# Substitutions in a minibinder against a bacterial SET domain-containing protein

The target is a bacterial SET domain-containing protein.

Target sequence: MENKTTEFSFVLNVSKINGVGVFATHAISKGTKLNLFWERGRSLKIVPKAFLKYCIEDGKQYACATNFGRMSVGWYLNHSKTPNAFHKNYLYFANRNIKVGEEILIDYDTL

Starting minibinder: GLTPFERALRAFDAVERNIPSMSPEDARQALRIIIEAARRNAEETSGPDAFGLINIRKAAERLLREVN

Here is the predicted structure of the unmutated complex.
Amino acid sequence: MENKTTEFSFVLNVSKINGVGVFATHAISKGTKLNLFWERGRSLKIVPKAFLKYCIEDGKQYACATNFGRMSVGWYLNHSKTPNAFHKNYLYFANRNIKVGEEILIDYDTL
Amino acid sequence: GLTPFERALRAFDAVERNIPSMSPEDARQALRIIIEAARRNAEETSGPDAFGLINIRKAAERLLREVN
Repeated sequence: MENKTTEFSFVLNVSKINGVGVFATHAISKGTKLNLFWERGRSLKIVPKAFLKYCIEDGKQYACATNFGRMSVGWYLNHSKTPNAFHKNYLYFANRNIKVGEEILIDYDTL
Repeated sequence: GLTPFERALRAFDAVERNIPSMSPEDARQALRIIIEAARRNAEETSGPDAFGLINIRKAAERLLREVN
């Protein structure tokens, strides 16, 4: 069970919950940072509307990737009220141990 | 046809643009409808459009607080 992840720790696949989901390629221990985005977000006051779906609204700003041309698997995260991951300060962490092949889920209402 | 994200964005833009000519109660009701639809649709939407819907919900919630 790993206590760190990379961009290769996750894959997209068909989800039992909703469309396409994000799945762990190896076991991940509770509290591990999940590298679901290629680049750390930056706060921007103005985002072209076409890019709103690649950002997280944060008050009067948007936490966005530094390069909109680089797609990350994190944009395919599905919702659950019993998630196995959580968001803190634009970073994602395992809420519990995650098994290989398990879908990564967050609670959209906490974003 | 328009996606749920595109419909939500157009609805929010229309309310935001027209708020000066709307009664506060009409604006609040329109925003509550947008919020609930965006929340429900995000859970049933795959990929970046889900995050777009989340952002619309958050923006509408903020604007609703300003009307109230």

All structures and binding changes described here are computed predictions, not laboratory observations.

## Lys58→Ile and Arg62→Asn

With Lys58→Ile and Arg62→Asn, the binder is expected to bind much more weakly than the template, meaning the best design so far. Both original residues sit in helix 3 and form salt bridges with the target's Glu57, and Arg62 also hydrogen-bonds to the backbone of target Gly59. The candidate cannot be placed reliably on the target, perhaps because it removes both positive charges facing that glutamate.

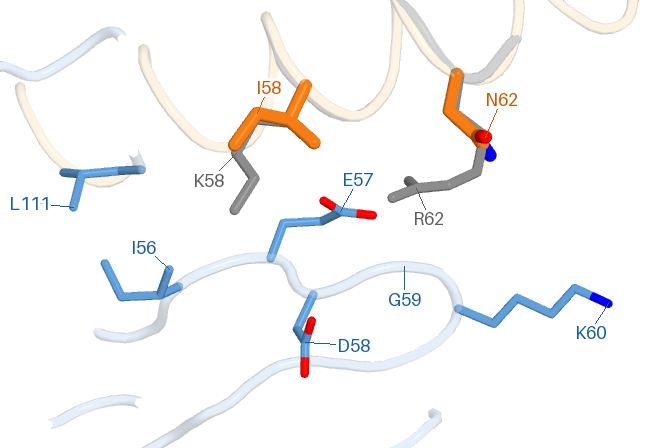
Lys58→Ile and Arg62→Asn, laid onto the earlier pose near target Glu57, Gly59 and Leu111, with old side chains gray, new ones orange and target residues blue. Here and below, any dashes link polar atoms that lie close in one sampled model; a bond that most other predictions lack is treated as absent in the text.

## Asp49→Glu

With Asp49→Glu, the binder may well bind about as before, the prediction suggests. In helix 3, Asp49 forms a salt bridge with target Lys53, whereas the longer glutamate simply rests against it. That contact may make up for the lost bridge, and the template keeps Asp49.

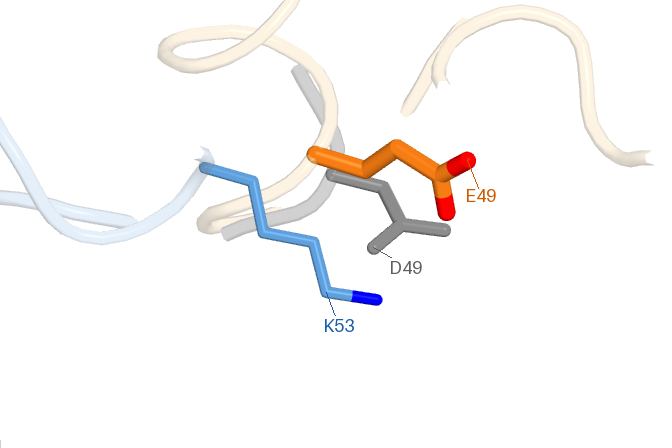
Asp49→Glu beside target Lys53.

## Ala42→Lys and Arg62→Ser

The predicted affinity of the candidate with Ala42→Lys and Arg62→Ser comes out far behind the template's. Ala42, in helix 2, lies against target Tyr108, where a long, charged side chain may not fit. Serine, meanwhile, cannot reproduce Arg62's salt bridge. No dependable bound structure emerges to separate these explanations, and neither substitution is kept.

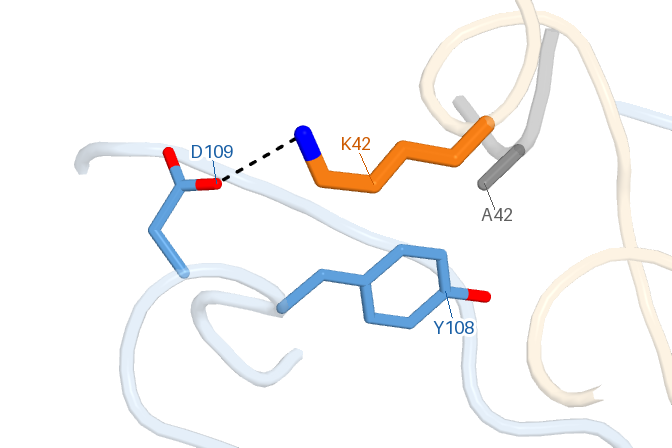
Ala42→Lys near target Tyr108 and Asp109.

## Ser21→Arg

If Ser21→Arg is made, predicted binding is comparable. Neither side chain at this helix 1 position keeps in contact with the target, so the added charge has no evident partner. The template stays as it is.

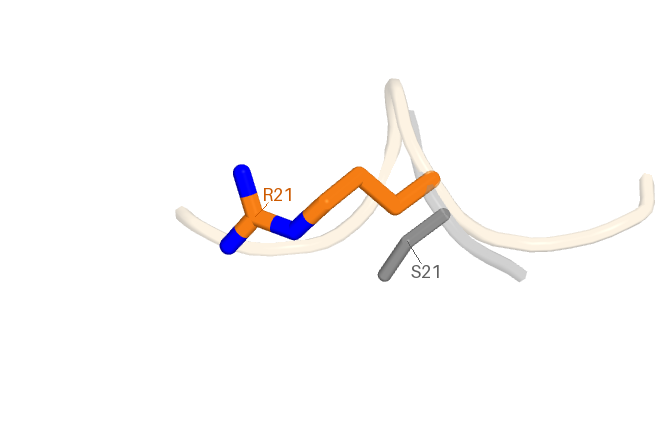
Ser21→Arg, with no target residue close enough to draw.

## Ile54→Val and Lys58→Met

If Ile54→Val and Lys58→Met are introduced, binding is predicted to weaken. In helix 3, valine keeps isoleucine's contacts with target Tyr108 and Leu111, though with less bulk. Methionine still reaches Leu111 but loses lysine's salt bridge and backbone hydrogen bond to target Glu57. Those polar losses are the more visible cost, but either substitution could contribute, and both are dropped.

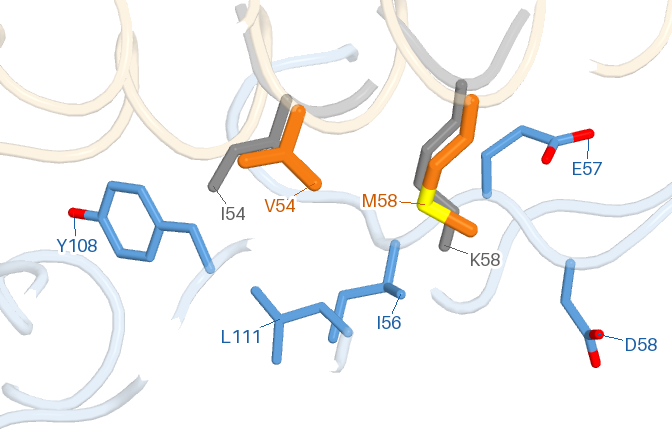
Ile54→Val and Lys58→Met near target Glu57, Tyr108 and Leu111.

## Glu44→Ser

Should Glu44→Ser be made, modelled recognition of the target continues essentially unaltered. Both residues at this helix 2 position only graze target Asn18, so there seems little to gain or lose. Glu44 stays.

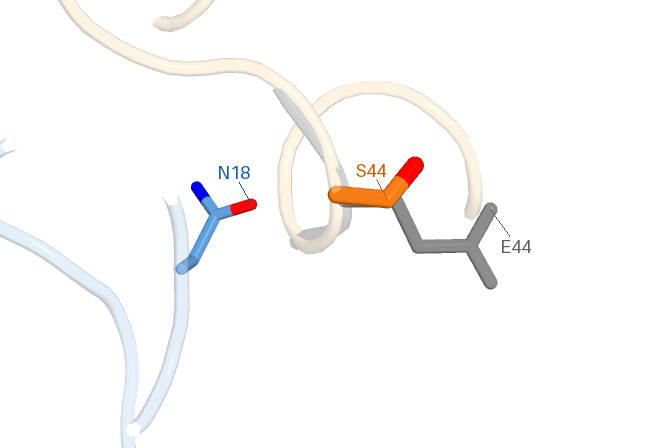
Glu44→Ser beside target Asn18.

## Glu43→Tyr

My guess from the prediction is that Glu43→Tyr strengthens binding. Glu43, in helix 2, touches target His79 but puts a negative charge near target Asp109. Tyrosine removes that likely repulsion, lies against His79, Tyr108 and Asp109, and hydrogen-bonds to the aspartate. A ring bearing a hydroxyl seems well matched to this aromatic and acidic patch. This candidate becomes the template.

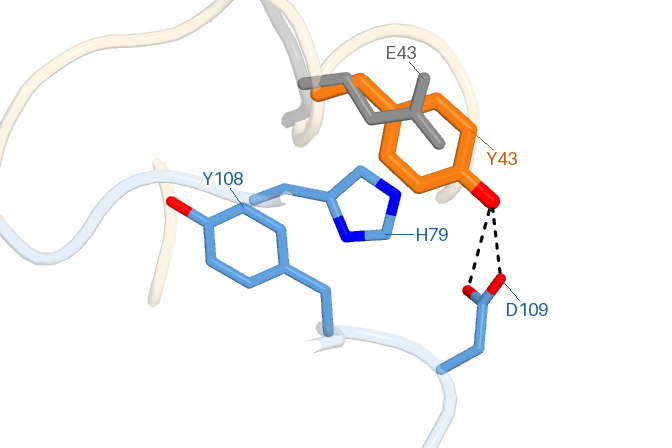
Glu43→Tyr among target His79, Tyr108 and Asp109.

## Asp13→Glu

With Asp13→Glu, the binder is expected to bind about as avidly as the new template. This helix 1 position keeps its salt bridge with target Lys49 and fits more closely against it, while the binder's Phe5 loses contact with target Leu52. These small changes may cancel, and the substitution is not adopted here.

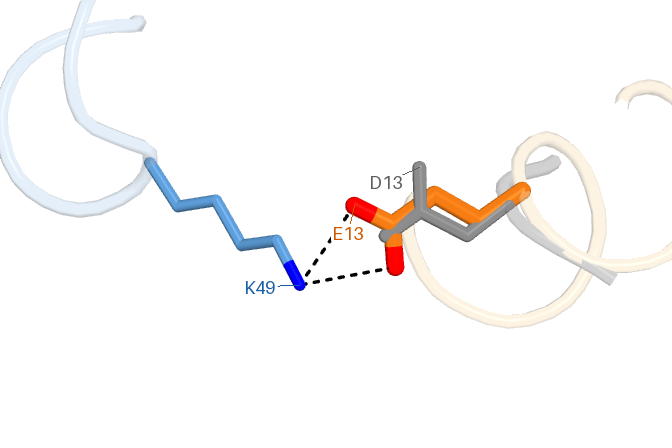
Asp13→Glu beside target Lys49.

## Thr45→Tyr and Phe51→Ile

The computed affinity with Thr45→Tyr and Phe51→Ile falls behind the template's. Thr45, in the loop before helix 3, makes a backbone hydrogen bond to target Asn18, which tyrosine trades for glancing contacts. In helix 3, Ile51 keeps phenylalanine's contacts with target Ile56 and Trp75 and adds Lys53.

Elsewhere, the binder's Tyr43 picks up a backbone bond to Asn18, but its Pro48 leaves Trp75 and its Arg62 loses the bond to target Gly59. The binder may be seated less well overall, and the pair is set aside.

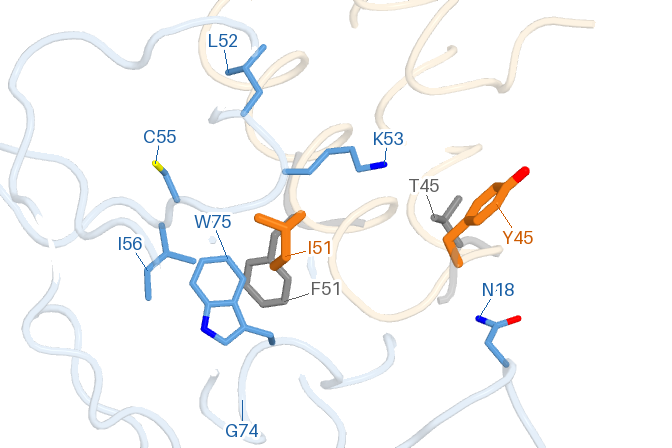
Thr45→Tyr and Phe51→Ile near target Asn18, Lys53, Ile56 and Trp75.

## Leu9→Lys and Ala42→Arg

If Leu9→Lys and Ala42→Arg are made, predicted binding is far poorer. Leu9, in helix 1, rests against target Lys49, which a lysine could repel. Arginine at 42 again puts a long side chain where alanine fits against target Tyr108. The bound arrangement is too uncertain to confirm either idea, and the template stands.

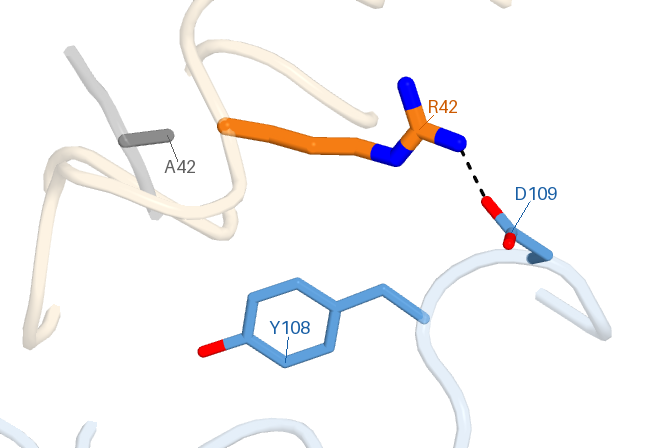
Ala42→Arg near target Tyr108 and Asp109.

## Asp13→Arg

If Asp13→Arg is introduced, binding is predicted to stay about the same. The salt bridge with target Lys49 disappears, and arginine only brushes target Cys55, Ile56 and Glu57. The binder's Lys58 also loses its bridge to Glu57, while its Phe5 and Phe51 gain contacts with target Lys53 and Leu111, respectively. These gains may compensate, but the reversal of charge is not kept.

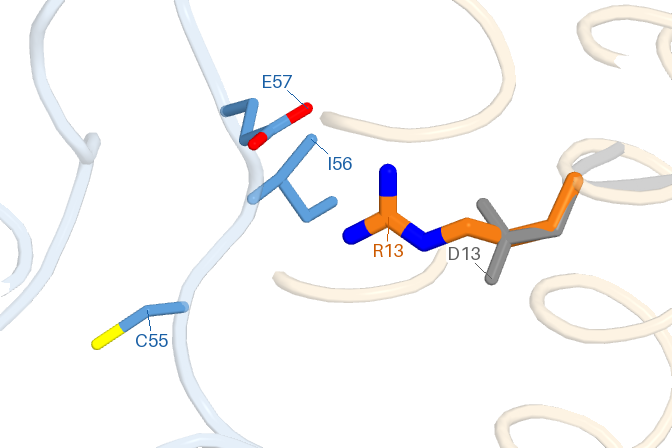
Asp13→Arg near target Cys55, Ile56 and Glu57, with the old binder laid onto the new pose.

## Asp13→Asn

Should Asp13→Asn be made, predicted recognition is again little changed. Neutral asparagine scarcely meets target Lys49, and the binder's Phe5 leaves target Leu52. Since acidic, basic and neutral residues fare alike at position 13, its salt bridge appears dispensable. The template is unchanged.

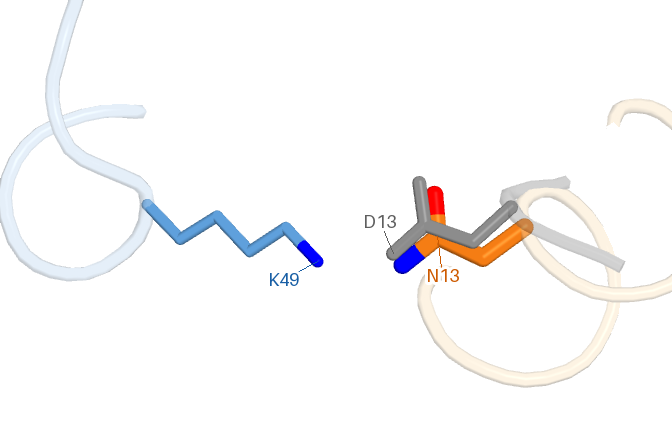
Asp13→Asn beside target Lys49.

## Phe5→Tyr and Asp13→Glu

I expect from the modelling that Phe5→Tyr with Asp13→Glu strengthens binding. In helix 1, the ring at position 5 shifts from target Leu52 to Lys53, while Glu13 maintains the bridge with target Lys49. Asp13→Glu alone made little difference to this same template, which points to tyrosine, alone or in concert with the glutamate. Its more polar ring may suit a lysine's hydrocarbon stem and charged tip. Both substitutions enter the template.

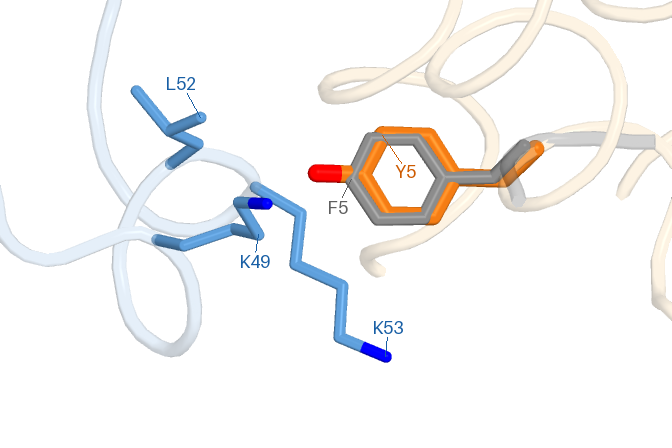
Phe5→Tyr near target Lys49, Leu52 and Lys53.

## Tyr43→Arg and Arg62→Gln

With Tyr43→Arg and Arg62→Gln, the binder is predicted to bind less avidly. Arg43 keeps contact with target His79 and forms a salt bridge with Asp109, but gives up the contact with Tyr108. Gln62 holds none of arginine's interactions with target Glu57 and Gly59. One new salt bridge apparently cannot repay these combined losses, so neither is kept.

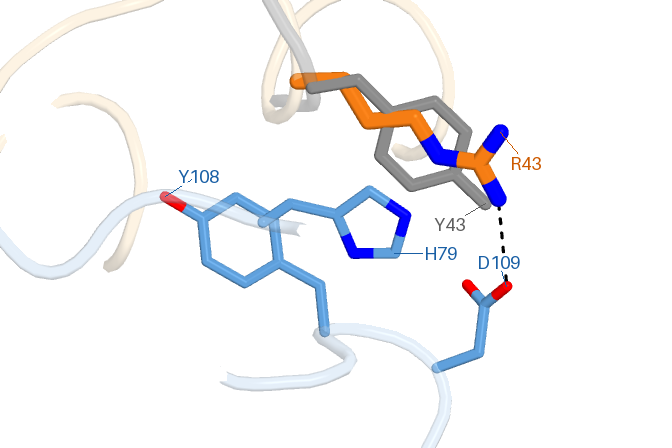
Tyr43→Arg among target His79, Tyr108 and Asp109.

## Asn41→Leu and Ala59→His

The predicted affinity with Asn41→Leu and Ala59→His comes out ahead of the template's. In helix 3, Ala59 hardly reaches target Glu57, whereas the larger histidine settles against it. Position 41 makes no lasting target contact before or after, though leucine generally favors helices more than asparagine and could steady helix 2. Their contributions cannot be separated, and both are carried forward.

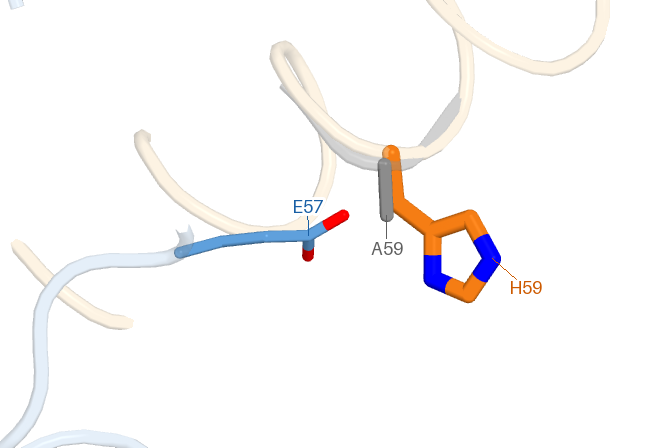
Ala59→His beside target Glu57.

## Phe51→Ser

If Phe51→Ser is made, modelled binding is poorer. Phe51 now lies against target Phe37 and Trp75, and serine retains only Trp75. The binder's Lys58 gains a hydrogen bond to target Tyr90 but fits less closely against Glu57. A small polar residue probably leaves this hydrophobic patch underfilled, so Phe51 remains.

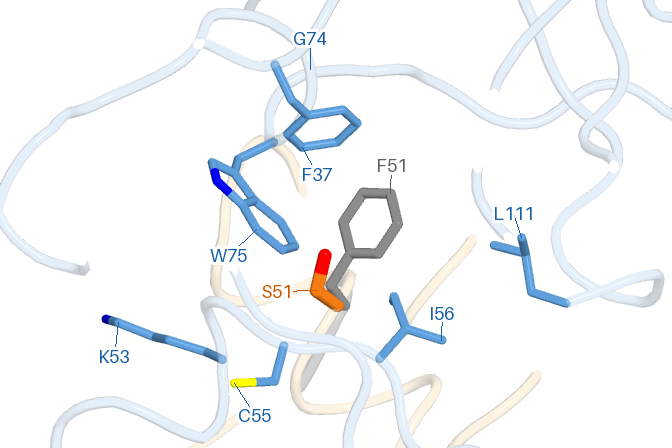
Phe51→Ser near target Phe37, Ile56 and Trp75.

## Tyr43→Phe and Arg57→His

If Tyr43→Phe and Arg57→His are introduced, binding is expected to weaken. Phenylalanine keeps the contacts with target His79 and Tyr108 but has no hydroxyl to offer Asp109. In helix 3, histidine loses the hydrogen bond from the binder's Arg57 to the backbone of target Tyr108. A few contacts shift elsewhere, but losing two neighboring hydrogen bonds is a plausible explanation. Both substitutions are dropped.

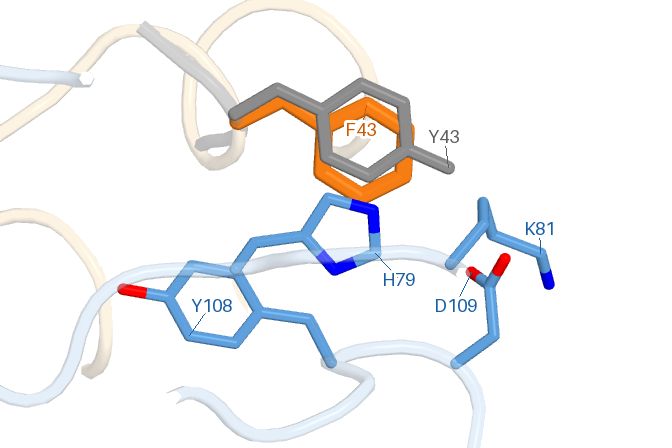
Tyr43→Phe among target His79, Tyr108 and Asp109.

## Glu13→Gln and Arg62→Lys

Should Glu13→Gln and Arg62→Lys be made, predicted recognition deteriorates sharply. Gln13 loses the bridge to target Lys49, and Lys62, despite its charge, keeps none of arginine's contacts with target Glu57, Gly59 and Lys60. The binder's Tyr5 and Asn55 also lose contacts. Position 13 was tolerant earlier, so suspicion falls on position 62, where arginine's branched tip can engage several partners at once. The template is retained.

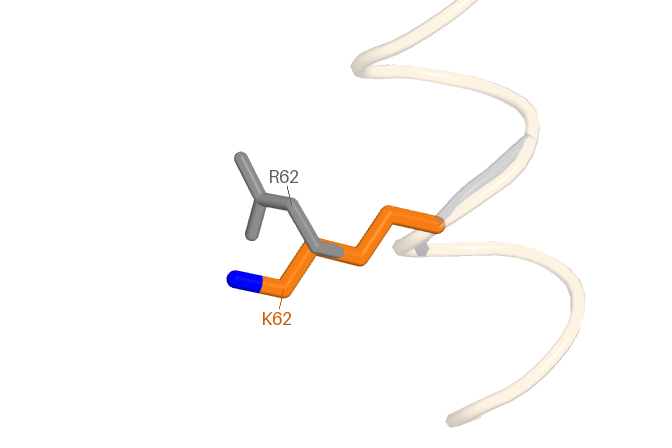
Arg62→Lys, with the old binder laid onto the new pose and no target residue close enough to draw.

## Thr45→His and Asp49→Glu

My guess from the prediction is that Thr45→His with Asp49→Glu greatly weakens binding. His45 loses the loop's backbone bond to target Asn18, and Glu49 only skims target Lys53. Although the binder's Tyr43 and His59 gain backbone bonds, its Pro48, Phe51 and Asn55 lose contacts with target Trp75, Phe37 and Glu57, respectively. Asp49→Glu was harmless in an earlier template, so a ring at 45, as with tyrosine, may be unsettling the fit. Neither is adopted.

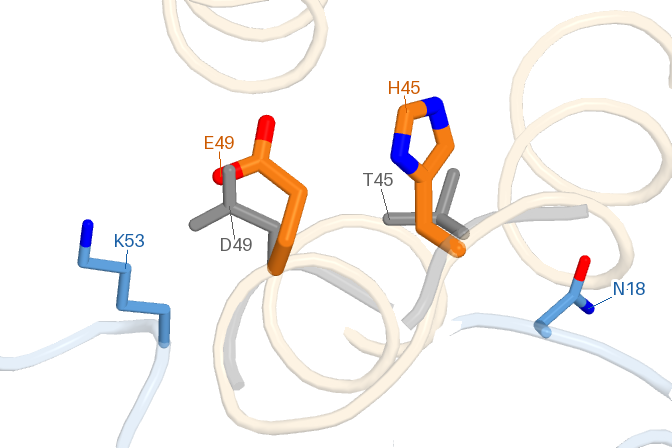
Thr45→His and Asp49→Glu near target Asn18 and Lys53.

## The resulting design

The best design combines Phe5→Tyr, Asp13→Glu, Asn41→Leu, Glu43→Tyr and Ala59→His. It is predicted to bind far better than the starting minibinder, with a confidently modelled interface.

Final sequence: GLTPYERALRAFEAVERNIPSMSPEDARQALRIIIEAARRLAYETSGPDAFGLINIRKHAERLLREVN

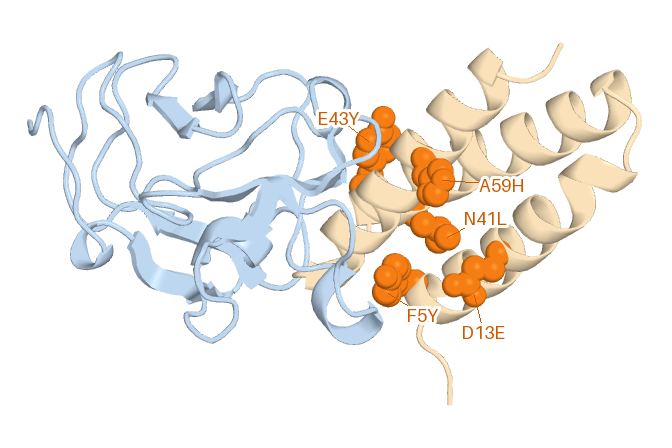
The final complex, with the target pale blue, the binder pale orange and side chains that differ from the start as orange spheres.

## What the predictions favor against this target

Helix 3 carries much of the interface. The predictions favor a large hydrophobic residue at 51 against target Phe37 and Trp75, with Pro48 and Ile54 supplying further nonpolar contact and Asn55 and Arg57 bonding to the target's backbone. Around target Glu57, they favor Lys58, Arg62 and His59, the last introduced together with Leu41. Every candidate replacing Lys58 or Arg62 fares worse, though each carries a second substitution.

In helix 2, the clearest preference is for Tyr43, offering a ring to target His79 and Tyr108 and a hydrogen bond to Asp109. In helix 1, tyrosine at 5 appears to suit target Lys53, while position 13 accepts varied chemistry.

The predictions argue against an acid at 43 and a small polar residue at 51. Less certainly, because the evidence comes from paired substitutions, they also discourage long basic side chains at 42 and rings in place of Thr45.